Student: The target is a lipoprotein from Pseudomonadota: MRRWLLTLPFLLLAGCAGLHAPSRDVEEAASPSVARDPADPQDCLARSDCTTKTSRTLLFVFDYAEAGGELVVRDGRQLETPPAPQRSTWPALRIQLAEPVNGRFEFESPCLRKSGKGCRYSQAMLLKVYRSYLVGKPCSLLSPRAVKRCVDPAATAARR

The starting minibinder is: EEEEAEEEERGLSEEQKEEARGTYNLYMGRLRRYRRRKKAGAGSEEELEKERREIKSMYILLRDFYKRYFPVTYPEIIEEIERAIKEL

The two are predicted to dock like this:
């Protein structure tokens, strides 16, 4: 998959080309003196952080399968659910693991039922849950109530 | 090699290592549940075969993860996982 490699050089070229300067915000962010510098839950900035978030991604996909979804199939850093049984109400999973030292965890969870309706959760909801796993405070997939009440960790940090 | 893996593991705190071990322990119970169900003849043969395939696929993911990220810290977990895969 060349998209991952293009994303890395593209970040340097296109982002620097005046779309601004996301790299500087990581280190010298304005002054979130109280709420701490909010790293995007899907980003990891150090090898240990990337390893930890990969482990948390494994917990997420295993809880997803335990809760009734399909277990992902891995191809390198890509995790994807196989075609689900026709009766499944679980959205698919398509996750790109971050590079080991510095990178981003990409997440898609489309509802592949006819018309895109009838899945147990929306992509937006599962994204919030996934991000909660990444920060180590999971809205457990094993609890439908916890999923529905899940708050995006970045939204909480960003409000400050 | 082993020195590269050791460097990748060097930045992990004890809490991060313990968290990773906890994930393995959590899903070890699923293998134990499957073995009990199989021994007791619980469920249909088709249901048990589906369960076996899922557990095996899960353990392959665990093996690949631990071999990549914890080959120095958790060689014993890797050995346990590989043994389970062979038996499944």
């Amino acid at each position: 998959m060349r998209r991952w490699l293009l994303t890395l050089p593209f970040l340097l070229l296109a982002g620097c080309a005046g779309l601004h300067a996301p790299s500087r915000d990581v280190e010298e962010a304005a002054s979130p003196s109280v709420a701490r510098d909010p790293a995007d839950p899907q980003d990891c900035l150090a090898r240990s952080d990337c390893t930890t978030k990969t482990s948390r991604t494994l917990l997420f996909v295993f809880d997803y399968a335990e809760a009734g979804g399909e277990l992902v199939v891995r191809d390198g850093r890509q995790l994807e659910t196989p075609p689900a049984p026709q009766r499944s109400t679980w959205p698919a999973l398509r996750i790109q693991l971050a590079e080991p030292v510095n990178g981003r965890f990409e997440f898609e969870s489309p509802c592949l039922r006819k018309s895109g309706k009838g899945c147990r959760y929306s992509q937006a909801m599962l994204l919030k849950v996934y991000r909660s796993y990444l920060v180590g405070k999971p809205c457990s997939l094993l609890s439908p109530r916890a999923v529905k009440r899940c708050v995006d960790p970045a939204a909480t940090a960003a409000r400050r | 090699e082993e020195e590269e893996a050791e460097e990748e593991e060097r930045g992990l705190s004890e809490e991060q290592k313990e968290e990773a071990r906890g994930t393995y322990n959590l899903y070890m119970g699923r293998l134990r549940r499957y073995r009990r169900r199989k021994k007791a003849g619980a469920g249909s043969e088709e249901e048990l075969e589906k369960e076996r395939r899922e557990i095996k696929s899960m353990y392959i993911l665990l093996r690949d993860f631990y071999k990549r990220y914890f080959p120095v810290t958790y060689p014993e977990i890797i050995e346990e996982i590989e043994r389970a895969i062979k038996e499944l």

Tutor: Every structure and outcome here comes from computational prediction, and none from laboratory measurement.

Student: What does R30Y, in the binder's second helix, do?

Tutor: The mutant scores far below the starting design. R30 forms a salt bridge with the target's E66, whereas tyrosine only rests against that glutamate. Losing the charge pair is the likely cost, so the start remains the best design so far.

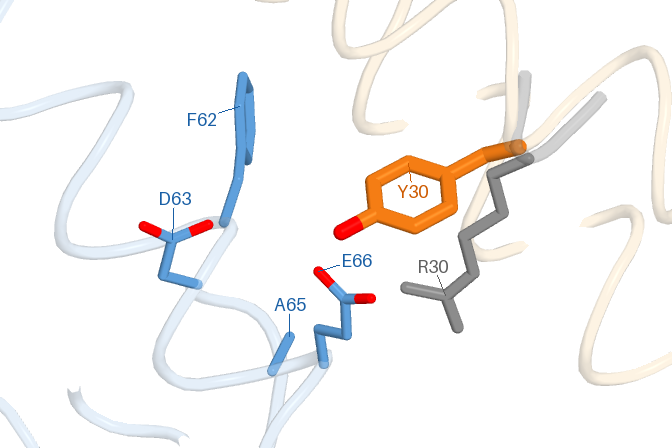
R30Y near the target's F62, D63, A65 and E66, with the old side chain gray, the new one orange and target residues blue. Each close-up shows one of several predicted models, with close polar atoms joined by dashes; the text counts only contacts that most of the models share.

Student: How about F65W with Y69N, in the third helix?

Tutor: The modelled interface deteriorates sharply. Tryptophan meets the same target residues as phenylalanine, T54, S55 and L58, while asparagine keeps contact with the target's T51 and adds a hydrogen bond. The larger ring may fit poorly, or the tyrosine's broad surface may be missed, but the pair cannot tell us which.

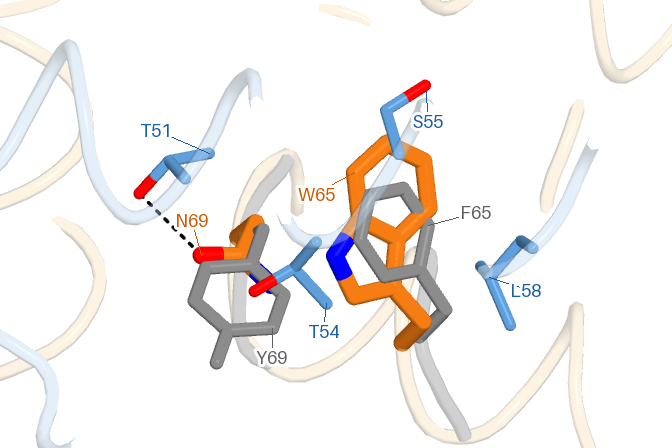
F65W and Y69N with the target's T51, T54, S55 and L58.

Student: And L12Y together with K50R?

Tutor: This mutant ranks higher and becomes the best design so far. Tyrosine, in the loop after the first helix, lies against the target's S48 and T51 just as leucine does. The binder's position 50 has no lasting contact either way. Its D64 gains packing against the target's R74, but the contacts do not clearly explain the gain.

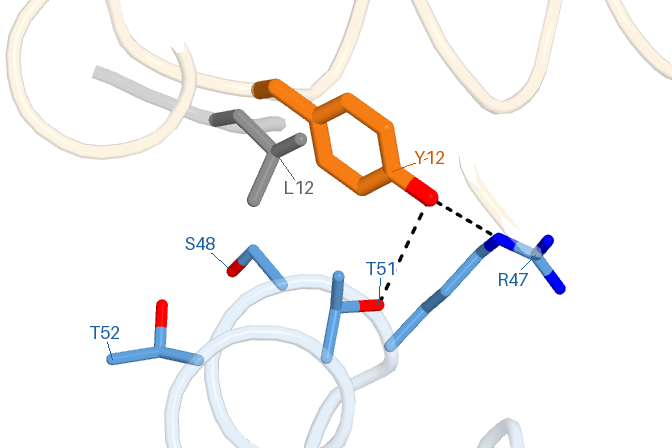
L12Y beside the target's R47, S48, T51 and T52.

Student: What happens with R30V on that design?

Tutor: It is expected to be a weaker binder, so R30 stays. Valine is short and uncharged, and loses both the packing and the salt bridge with the target's E66. Both replacements suggest that this position needs a long, positive side chain.

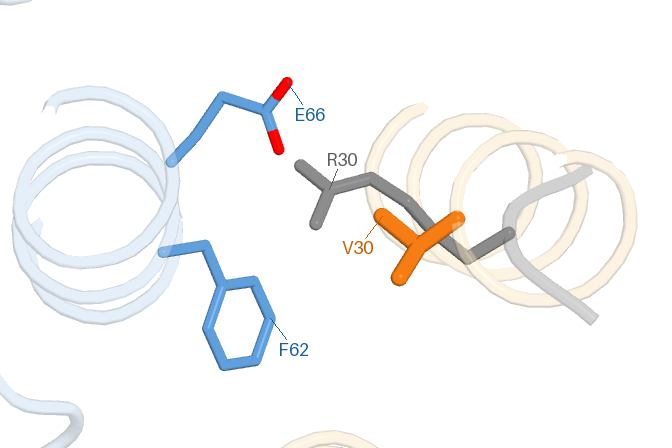
R30V with the target's F62 and E66.

Student: What about T23I, in the second helix?

Tutor: The modelled interface improves, and the change is carried forward. Threonine hydrogen-bonds to the target's S55; isoleucine gives that up and nestles against the target's L58 and L59. The binder's L61 also reaches the target's L79. Shedding a polar group beside these leucines may help, though that is an inference.

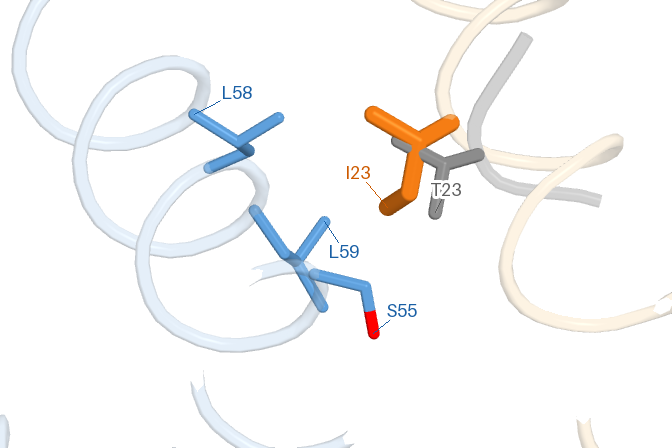
T23I among the target's S55, L58 and L59.

Student: How does L61R fare when combined with F65W?

Tutor: It ranks far lower than the best design so far. The binder's L61 ordinarily sits against the target's L58, R74 and L79, and its F65 against the target's T54, S55 and L58. The mutant cannot be placed reliably, so its contacts are unknown. Arginine would plausibly be unwelcome near leucines and another arginine, but tryptophan may share the blame.

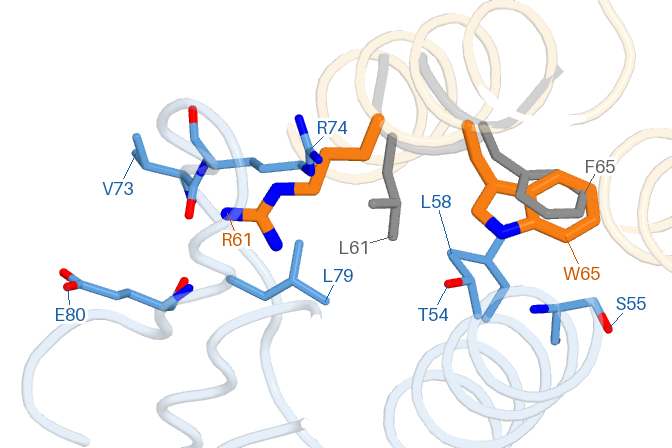
L61R and F65W, laid onto the earlier pose, with the target's T54, S55, L58, R74 and L79 among the residues drawn.

Student: And G11K, at the end of the first helix?

Tutor: The mutant scores about level, and is not kept. Neither glycine nor lysine holds a contact with the target. The salt bridge between the binder's E8 and the target's R47 disappears at no evident cost.

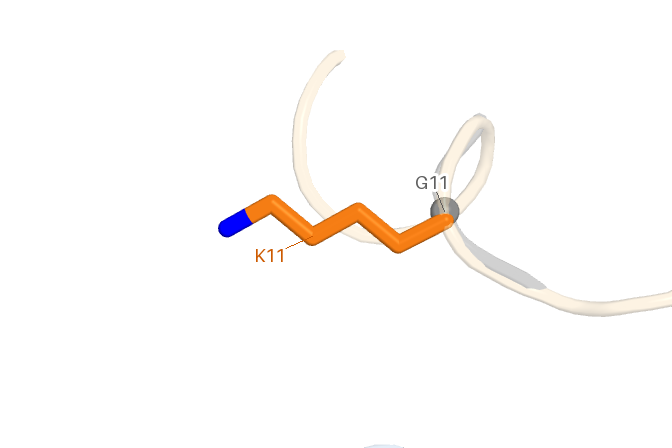
G11K, with no target residue close enough to draw.

Student: What comes of I23L with I77L?

Tutor: The ranking hardly moves, so both isoleucines stay. Leucine at 23 covers the target's L58 and L59 and also touches its S55, while position 77, in the binder's fourth helix, stays out of the interface. These similar hydrophobic side chains appear interchangeable here.

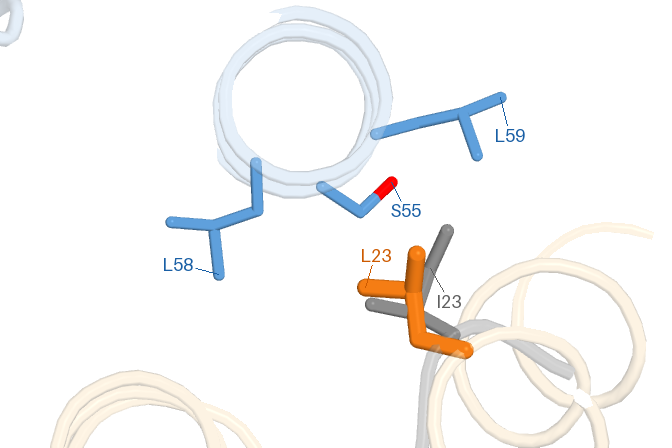
I23L with the target's S55, L58 and L59.

Student: What about E1S paired with R68E?

Tutor: This is expected to be a stronger binder, and it becomes the best design so far. R68, in the third helix, leans on the target's P100. Glutamate instead forms salt bridges with the target's R74 and R77, keeping the backbone hydrogen bond to its R47. The binder's I23 also shifts from the target's L59 toward S55 and F62. Position 1 makes no stable contact, so the charge reversal is the likelier cause, although it is not tested alone.

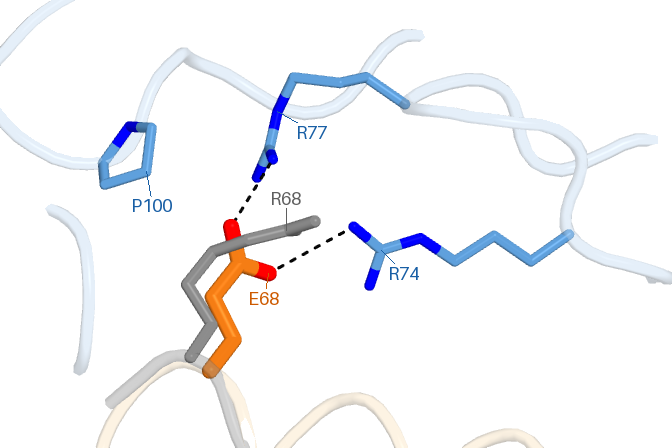
R68E near the target's R74, R77 and P100.

Student: What does E19R do in the second helix?

Tutor: The modelled interface deteriorates greatly. E19 pairs with the target's R56. With arginine, the binder moves to a different pose, where the new side chain forms a salt bridge with the target's D63 and touches its L142. The binder's E8 and Y12 lose contacts around the target's R47 and S48. Repulsion from R56 may drive the move.

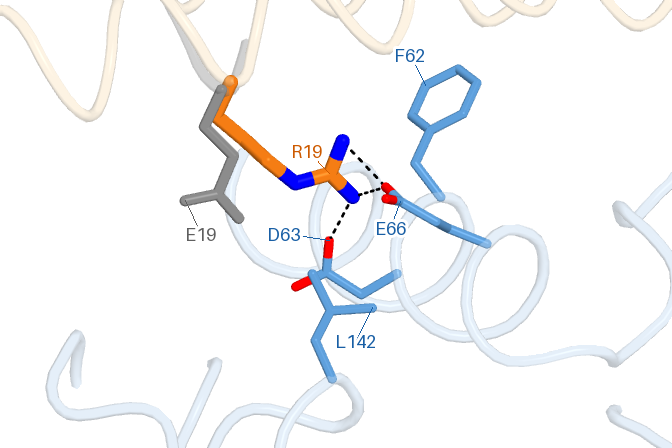
E19R, with the old binder laid onto the new pose, beside the target's F62, D63, E66 and L142.

Student: And Y12L, restoring the original leucine?

Tutor: It ranks about the same, and Y12 stays. In this design tyrosine hydrogen-bonds to the target's R47 and T51. Leucine lacks those bonds but still packs against the target's S48 and T51. The binder's Q16 loses its hydrogen bonds too. Those bonds seem dispensable here, and the earlier gain cannot safely be credited to tyrosine.

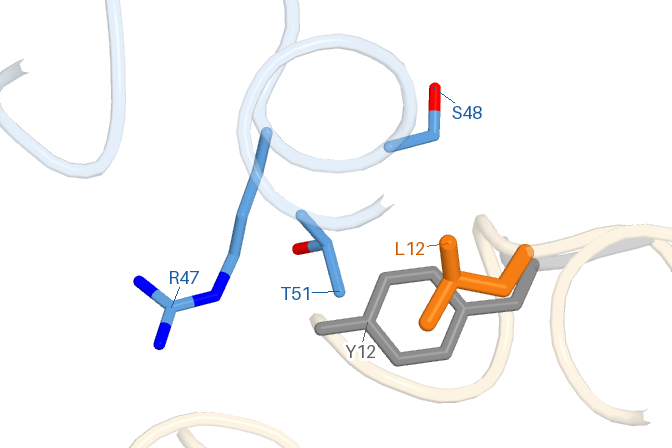
Y12L beside the target's R47, S48 and T51.

Student: How about I23G?

Tutor: The mutant scores roughly even with the best design so far, which keeps its isoleucine. I23 lies against the target's S55 and F62, whereas glycine only grazes F62. New contacts elsewhere, such as the binder's S57 with the target's L71, may compensate. Still, bulk looks unnecessary here, so the earlier improvement may owe more to removing threonine.

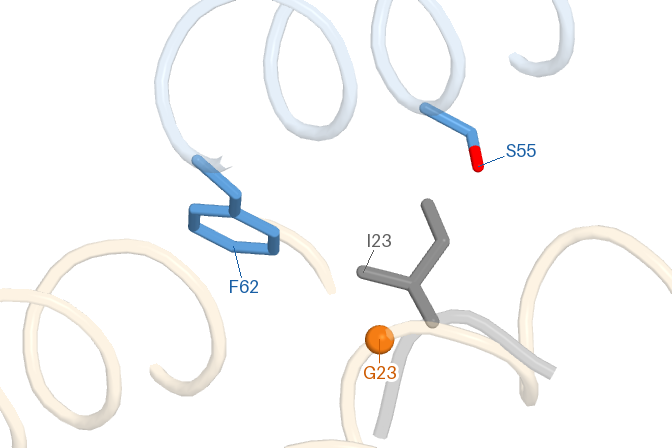
I23G with the target's S55 and F62.

Student: What happens with L61Y and Y69P?

Tutor: A much weaker binder is predicted, with no trustworthy placement on the target. Beforehand, the binder's L61 touches the target's F62, L71 and R74. Its Y69 spans the target's R47, T51, T54 and P100 and hydrogen-bonds to R77. Tyrosine could crowd the first site, while proline removes a ring and may distort the helix. Either could be responsible.

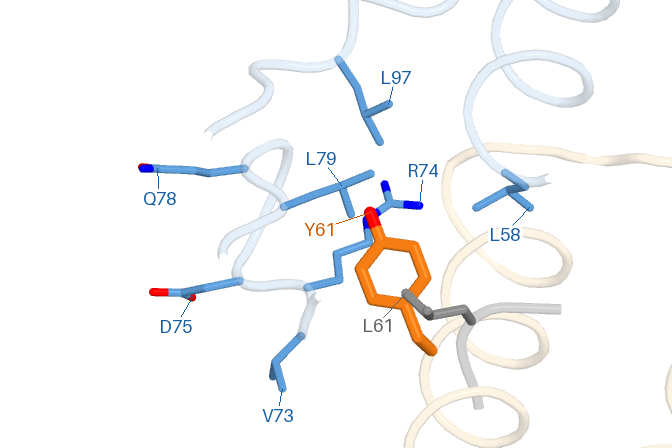
L61Y, laid onto the earlier pose, with target residues including L58, V73, R74 and L79.

Student: And E19D with L61M?

Tutor: This one scores well below the best design so far, a large drop. Aspartate keeps the negative charge but is one carbon shorter, and the salt bridge to the target's R56 is gone. Methionine retains leucine's partners and adds the target's V72. That points toward lost reach at position 19, without clearing the methionine.

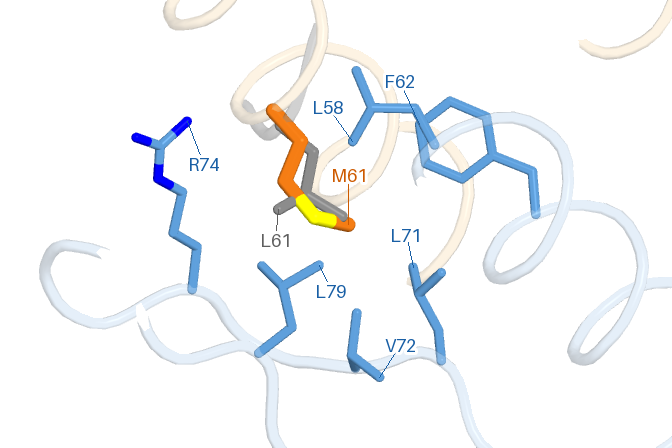
L61M among the target's L58, F62, L71, V72, R74 and L79.

Student: What about Q16R, in the second helix, with F70K, in the loop after the third?

Tutor: The mutant ranks much lower, and its pose shifts. Q16 hydrogen-bonds to the target's T52 and the backbone of its S48; arginine merely touches the target's T51. F70 packs against that threonine, but lysine finds no steady partner. The bridge from the binder's E19 to the target's R56 also breaks. Extra positive charge may suit this arginine-bearing helix poorly, though the two changes cannot be separated.

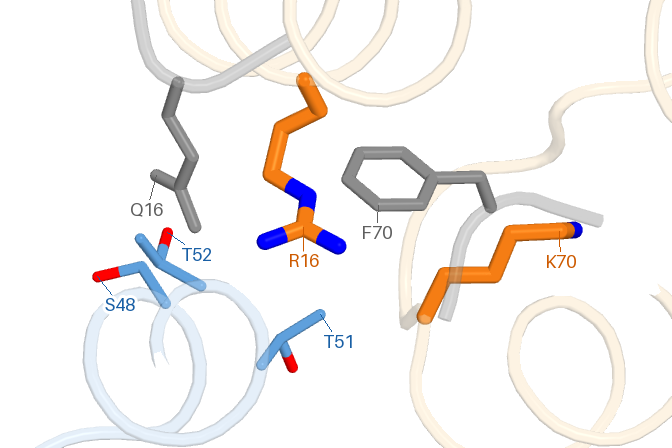
Q16R and F70K, with the old binder laid onto the new pose, near the target's S48, T51 and T52.

Student: Which design comes out best overall?

Tutor: The one carrying E1S, L12Y, T23I, K50R and R68E, which ranks far higher than the start and has a confidently predicted interface: SEEEAEEEERGYSEEQKEEARGIYNLYMGRLRRYRRRKKAGAGSEEELERERREIKSMYILLRDFYKEYFPVTYPEIIEEIERAIKEL

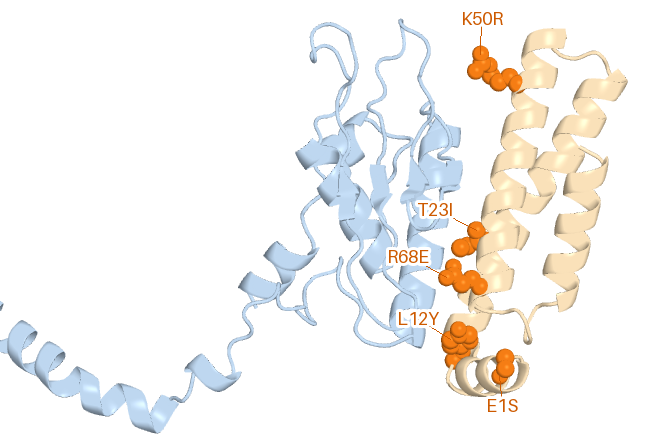
The final complex, with the target pale blue, the binder pale orange and side chains that differ from the start as orange spheres.

Student: So what does this target want from a binder?

Tutor: The predictions favor complementary charges with enough reach: arginine at binder position 30 for the target's E66, glutamate at 19 for its R56, and probably glutamate at 68 for its R74 and R77.

They also favor keeping the binder's hydrophobic and aromatic L61, F65, Y69 and F70, which cover a target surface running from T51 through L58 and F62 to L71. That evidence comes from paired changes, as does the case for the binder's Q16. Its Y27, M58 and L62 also meet the target's F62 but are never varied. Binder position 12 accepts leucine or tyrosine, and 23 accepts isoleucine, leucine or even glycine.

The predictions argue against removing the charge at 30 or reversing it at 19. More tentatively, they disfavor shortening 19, replacing the leucine at 61, tryptophan at 65, asparagine or proline at 69, and positive charges at 16 and 70.